# Designing a minibinder against an archaeal Roadblock/LAMTOR2 protein

The covered surface of this archaeal Roadblock/LAMTOR2 domain-containing protein comprised an exposed strand edge, a neighbouring, largely hydrophobic helix, and the loops around them. A 64-residue minibinder laid its first strand along that edge and its helix against the target's. All structures and outcomes here were computed, and none came from an assay.

Target sequence: MTATRASLDGILEGLRGTNGVVASTVISRDGIPVASDLPDSVNLEVLALRTAFMQGIGELVMESVEDEEAKTVIIVATQHYILTTPIDERNILVVVLDRSVEVGGMLFDVAETAGTIRRVLEGGS

Starting binder: MVKIIFLLSSGETIEFYIDDDGDVSAYQYGDNDDISDEIIDVLKNAVSAFARDINDLDDEVFEQ

This is the structural model for those sequences.
């Protein structure tokens, strides 16, 4: 992992400026946080483990289906939406949304953010 | 009620509904017959094994 933490922090802070975004984090597929922008009230370790597991399950199962991949996992919890989407082979973007937002309207912003993070992580120095 | 939505690269979705007892129901949405019942059952079983963790997610991750 050779990404600059400051660039990732800035990208996540920018995402937090979007209405309805409560928290976001970049995690490894093993559930280890890489960068985060979240309130103190969020248990990062539990969030990272649970979301990495669900994304990984979707990807593993769908590997057996030609021309299909699990792209984004959305957990509709009681008070939040929790979205996970792949960044690259090692990393996942997790975004926590307030239930008051329209989750469909956020999918493009989340995907675009993941692409930006991927380019930072791939960027040479 | 909690649910999990798997958004596929095709744009189709597979949805799993988890009730308070942890029982899981699966629904696939779209004009497709591309995803076999066996694949959906494998995914359903995996979701079922994790269902309690998913039901408890708000309480365990966020301040009460």
């Amino acid at each position: 992992m050779t990404a600059t933490r400051a660039s990732l922090d800035g990208i996540l802070e920018g995402l937090r400026g979007t209405n309805g975004v409560v928290a976001s984090t970049v995690i490894s597929r093993d559930g280890i946080p890489v960068a985060s922008d979240l309130p103190d009230s969020v248990n990062l370790e539990v969030l990272a483990l649970r979301t990495a597991f669900m994304q990984g399950i979707g990807e593993l199962v769908m590997e057996s289906v030609e021309d299909e991949e699990a792209k984004t996992v959305i957990i509709v919890a009681t008070q939040h939406y929790i979205l996970t989407t792949p960044i690259d082979e090692r990393n996942i973007l997790v975004v926590v949304l307030d239930r008051s937002v329209e989750v469909g309207g956020m999918l493009f912003d989340v995907a675009e953010t993941a692409g930006t993070i991927r380019r930072v992580l791939e960027g040479g120095s | 009620m909690v649910k999990i939505i798997f958004l596929l690269s095709s744009g189709e979705t597979i949805e799993f509904y988890i009730d308070d007892d942890g029982d899981v129901s699966a629904y696939q949405y779209g004009d497709n017959d591309d995803i076999s019942d066996e694949i959906i059952d494998v995914l359903k079983n995996a979701v079922s094994a994790f269902a309690r963790d998913i039901n408890d997610l708000d309480d365990e991750v966020f301040e009460q």

Mutations always refer to the binder. Each design was made from, and compared with, the parent: the best design up to that point.

## K3→H/I5→V/L8→M/V61→L

The predicted consequence of K3→H/I5→V/L8→M/V61→L was weaker binding. Every mutated residue kept its partners, including L61 against target V46 and L47. Elsewhere, binder L43 lost target I57 and binder L57 lost target I75, suggesting a poorer fit that could not be traced to one mutation.

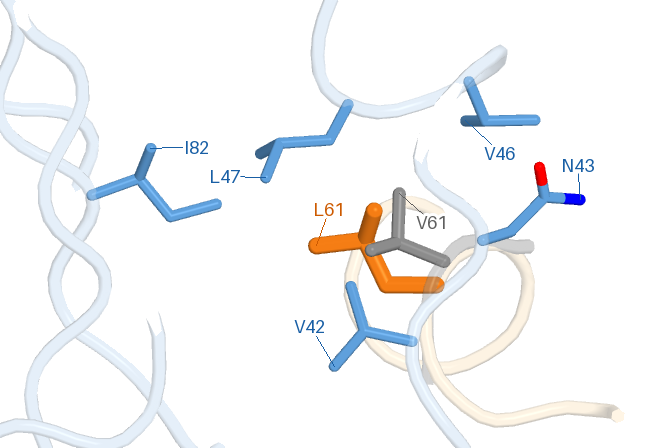
V61→L near target N43, V46 and L47, with the old side chain gray, the new one orange and target residues blue. These views use one predicted model apiece and draw its polar contacts as dashes; the discussion ignores those that don't recur across predictions.

## L8→I/I54→A

For L8→I/I54→A, computed affinity declined from the parent's. On the first strand, I8 kept target M62 but lost E68. In the helix, alanine was apparently too short to reach target M54 as isoleucine had. Either loss could have mattered, and the parent stayed.

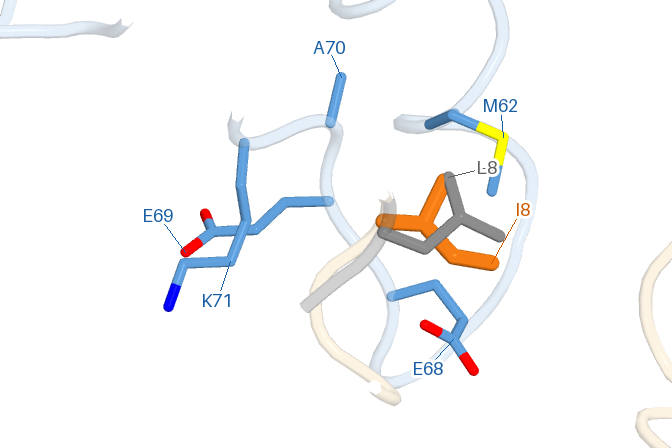
L8→I beside target M62, E68 and A70.

## F6→I/L7→R/S9→P/L57→M

The F6→I/L7→R/S9→P/L57→M variant was predicted to bind far more weakly than the parent. Position 7 lost its backbone hydrogen bonds to target K71 and T72, and position 9 those to target E69. Proline has no amide hydrogen to donate, so it may have helped unzip the strand pairing. I6 and M57 retained their predecessors' contacts.

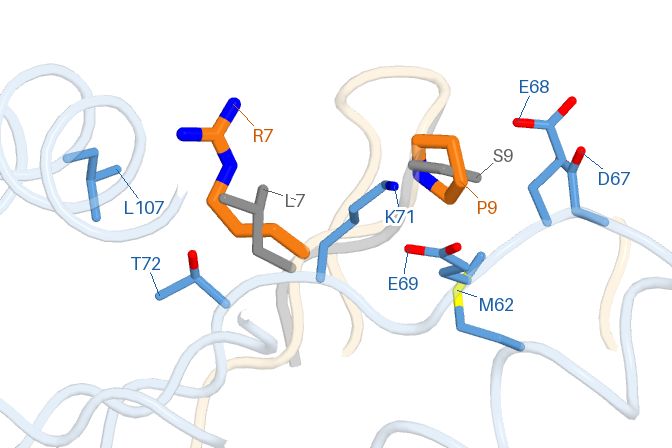
S9→P and L7→R among target E69, K71, T72 and L107.

## F6→Y/Q64→N

Binding was modelled for F6→Y/Q64→N, which helped. Y6, in the first strand, kept the ring's packing on target G58 and V73, added contact with target M54, and hydrogen-bonded to that residue's backbone. The terminal N64 only grazed the target, making the new hydroxyl the likelier cause. This design became the parent.

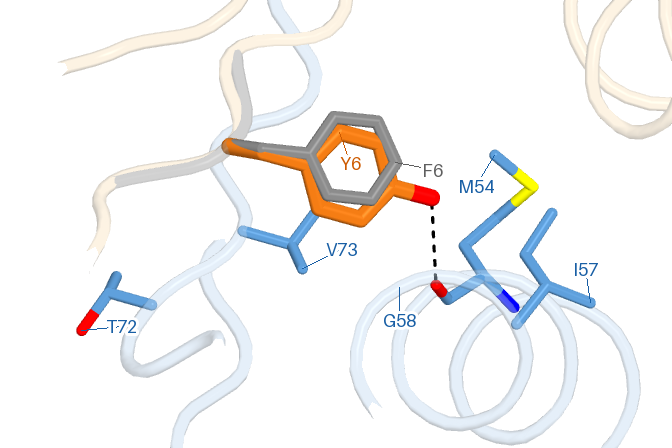
F6→Y beside target M54, G58 and V73.

## I4→V/E12→D

I4→V/E12→D strengthened predicted binding. V4 still rested on target M54, and D12, in the second strand, remained near the like-charged target E68, so their own contacts did not explain the gain. Shorter side chains may have let the strand settle: binder L7 gained target I74 and L107, and binder S9 gained a hydrogen bond to target E68. Both mutations were carried forward.

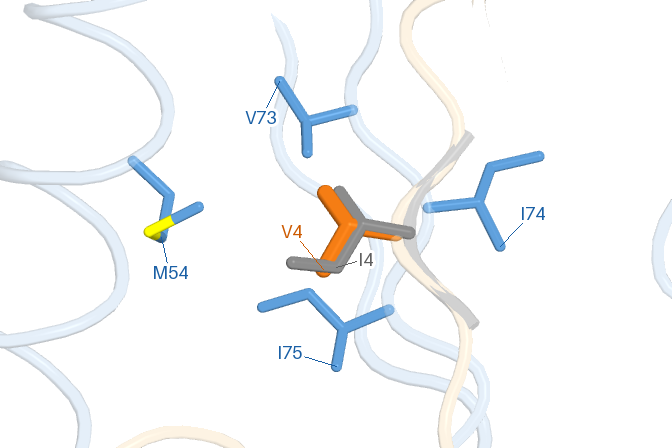
I4→V near target M54, V73 and I75.

## D58→I/N64→T

With D58→I/N64→T, expected affinity fell below the parent's. D58, in the binder's helix, had hydrogen-bonded to target T78, Q79 and H80. Isoleucine's side chain cannot do this, and it touched only target A77. Position 64 had no steady contact before or after, which pointed to the lost polar network.

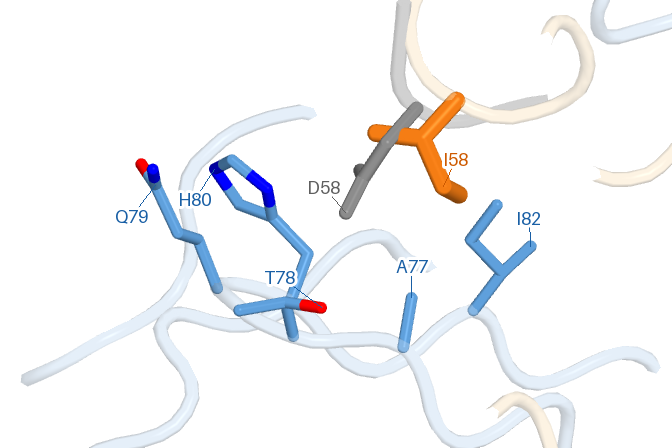
D58→I beside target A77, T78, Q79 and H80.

## Y6→F/N32→D

Set against the parent, Y6→F/N32→D bound more weakly in the prediction. Removing the hydroxyl removed the hydrogen bond to target M54, along with the packing there. In a binder loop, N32 had hydrogen-bonded to target E68, whereas D32 faced it with a like charge. The result fitted a role for tyrosine without isolating it.

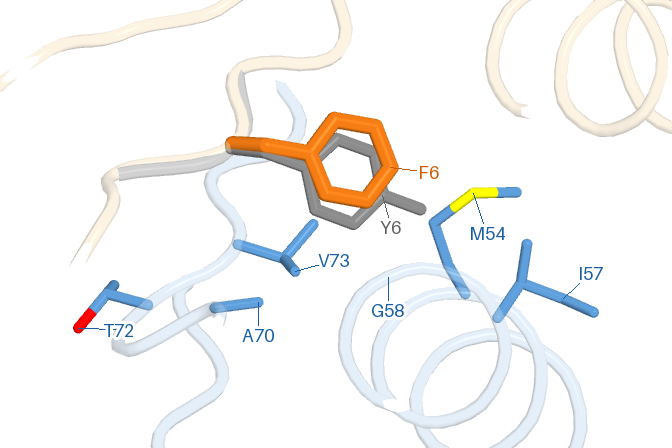
Y6→F near target M54, G58 and V73.

## L7→V/L8→K

Binding was computed for L7→V/L8→K, which hurt it greatly. The shorter V7 lost target L107 and the backbone hydrogen bond to target K71. K8 kept target M62 but lost E68 and A70, despite a charge that might have suited the glutamate. Binder S9 also lost its hydrogen bonds to target E69, so the leucines probably held this end of the strand in place.

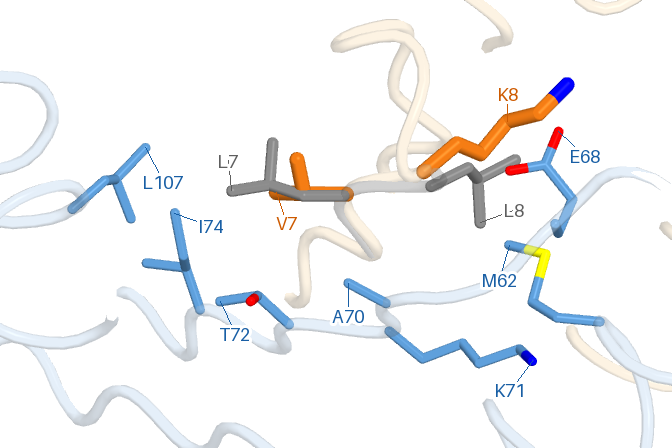
L7→V and L8→K among target M62, E68, K71 and L107.

## V2→A/D34→S/A46→L/L57→I

V2→A/D34→S/A46→L/L57→I resulted in stronger predicted binding. Positions 2 and 34 stayed peripheral. In the helix, L46 met target I57 as alanine had, while binder I57 kept target R50, I75 and I82. The larger leucine may have filled the interface better, but the partners changed too little to assign credit. The whole set passed into the new parent.

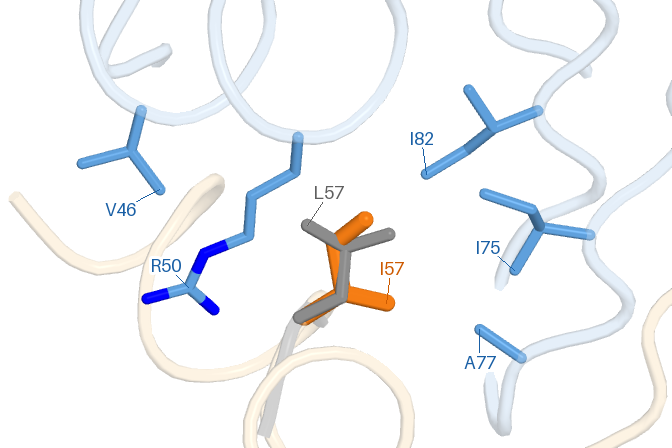
L57→I against target R50, I75 and I82.

## D12→G/L43→V/D56→E/E60→R

For D12→G/L43→V/D56→E/E60→R, modelled affinity dropped far below the parent's. E60, in the binder's helix, had formed a salt bridge with target R50, and arginine turned that attraction into likely repulsion. V43 also lost target I57, while G12 and E56 made no lasting contact. The charge reversal was the most plausible cause, though it was not tested alone.

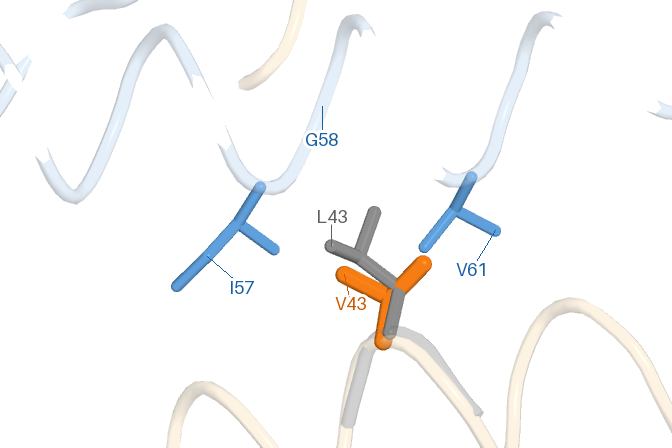
L43→V near target I57, G58 and V61.

## V4→M/I14→M

The V4→M/I14→M variant was expected to bind less tightly than the parent. M4 still lay on target M54, and M14, in the second strand, now packed against target M62. These contacts did not explain the decline. Methionine is more flexible than the β-branched residues it replaced, which may have suited the strands less well.

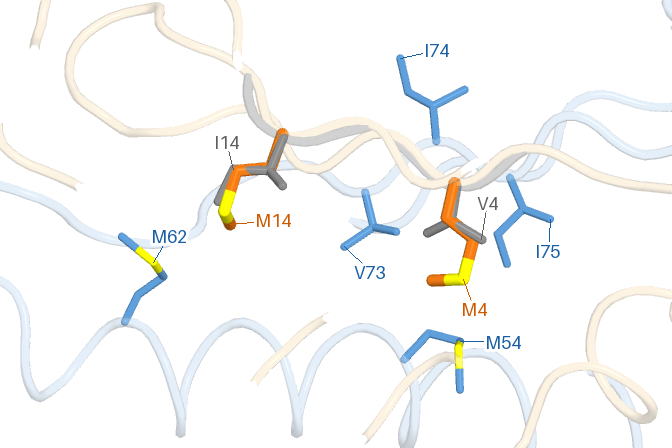
V4→M and I14→M near target M54 and M62.

## I39→V/L43→M/D53→E/E60→D

Binding was modelled for I39→V/L43→M/D53→E/E60→D, which neither clearly helped nor hurt. Along the helix, V39 kept target V65, and M43 kept target V61 but lost I57. E53 still touched target R50 without the salt bridge, while D60 maintained its own. These conservative changes seemed tolerable together, and the parent was retained.

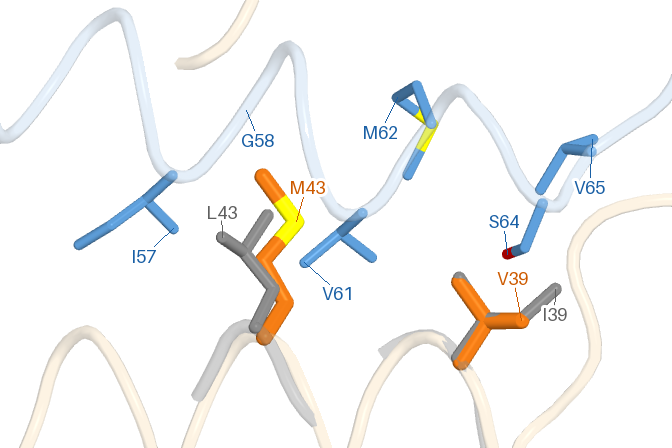
L43→M and I39→V beside target I57, V61 and V65.

## N32→D/E60→D

N32→D/E60→D roughly preserved predicted binding, and the parent again stayed. D32 gave up the hydrogen bond to target E68, while D60 held the salt bridge with target R50. This hinted that Y6→F had been the costlier half of Y6→F/N32→D, although the parents differed and D32 had then sat closer to the glutamate.

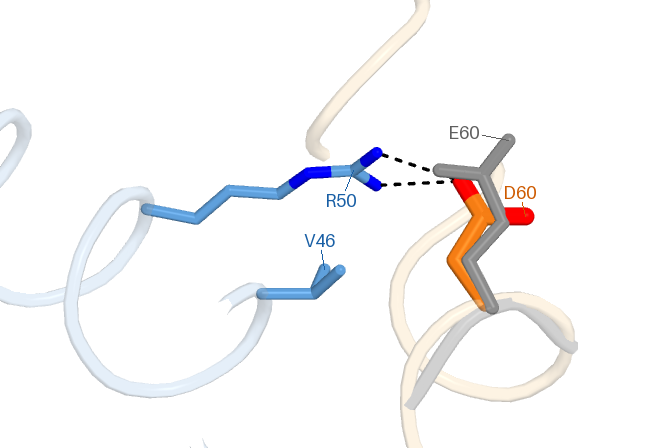
E60→D beside target V46 and R50.

## K3→Y/I5→L/I54→D/E60→I

With K3→Y/I5→L/I54→D/E60→I, computed affinity declined sharply from the parent's. Y3 and L5 kept their backbone pairing with target V76 and I74. In the helix, however, D54 lost target M54, and I60 touched target V46 instead of bridging to R50. Trading a hydrophobic contact for a charge, and a salt bridge for a hydrophobic contact, probably mismatched both sites.

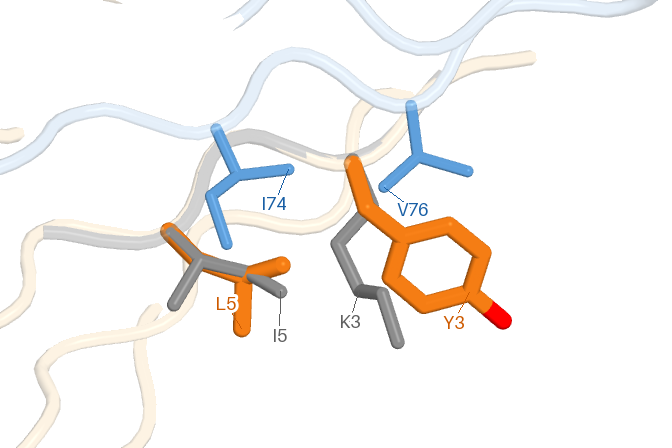
I5→L and K3→Y along target I74 and V76.

## A2→V/V61→K

Compared with the parent, A2→V/V61→K was predicted to bind more weakly. V2 remained marginal. Near the helix end, V61 had packed on target V46 and L47 and made a backbone hydrogen bond to target N43. K61 lost these contacts, and binder E60 lost its salt bridge, suggesting that lysine dislodged this end of the helix.

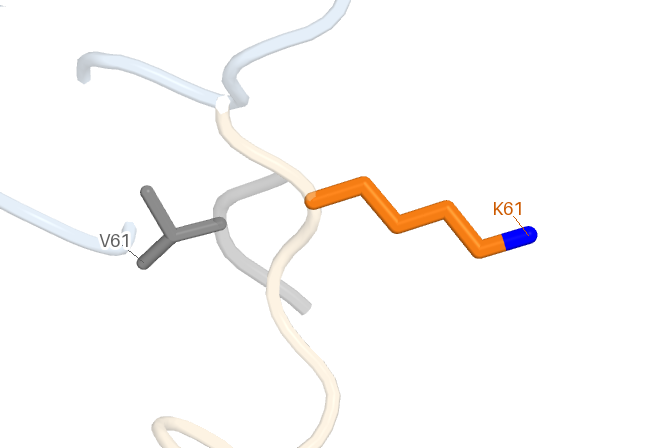
V61→K, with the old binder laid onto the new pose and no target residue close enough to be drawn.

## V61→Q/F62→L

Binding was computed for V61→Q/F62→L, which hurt it. Like lysine, glutamine left the hydrophobic patch at target V46 and L47. L62 lost the contacts that the phenylalanine ring had made with target V42, H80 and V96. Both new residues merely brushed target S41, so the helix end appeared to have lost its anchor.

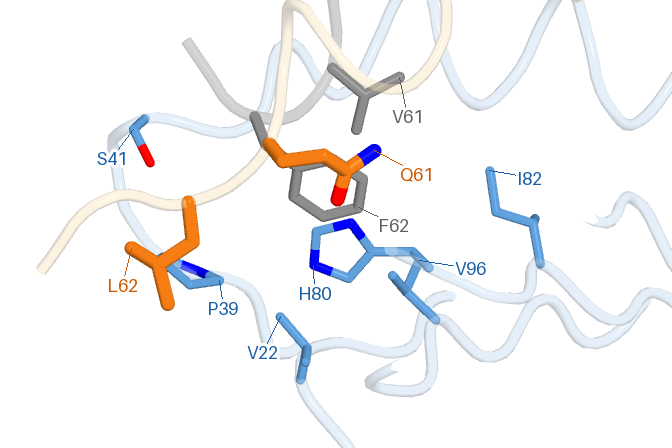
V61→Q and F62→L near target S41, H80 and V96, with the old binder laid onto the new pose.

## The final design

The best design carried V2→A/I4→V/F6→Y/E12→D/D34→S/A46→L/L57→I/Q64→N. It was predicted to bind far better than the start, with a confidently modelled interface.

Final binder: MAKVIYLLSSGDTIEFYIDDDGDVSAYQYGDNDSISDEIIDVLKNLVSAFARDINDIDDEVFEN

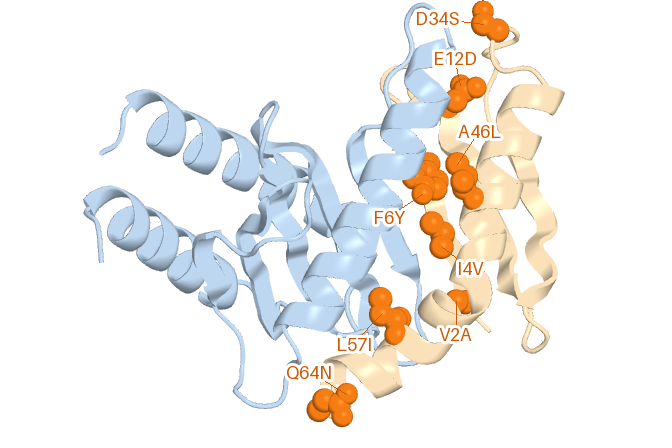
The whole final complex, with the target pale blue, the binder pale orange and the side chains that differ from the start as orange spheres.

## What this target wants from a binder

The predictions favored a strand whose positions 3, 5 and 7 paired with the target's edge from K71 to V76, followed by S9 and S10 hydrogen-bonding to the target's E68–E69 loop. The preferred side chains were valine at 4, tyrosine at 6 to reach the backbone of target M54, and leucines at 7 and 8.

On the binder's helix, they favored hydrophobic residues at 39, 43, 46, 54 and 57, with V61 and F62 anchoring the end. D58 suited the polar site at target T78–H80, and either acidic residue at 60 suited target R50.

Designs fared worse in the predictions when they put proline at 9, shortened or charged 7 or 54, replaced L8 or D58, removed the negative charge at 60, or made 61 polar. Because mutations always came in groups, these preferences remain inferences.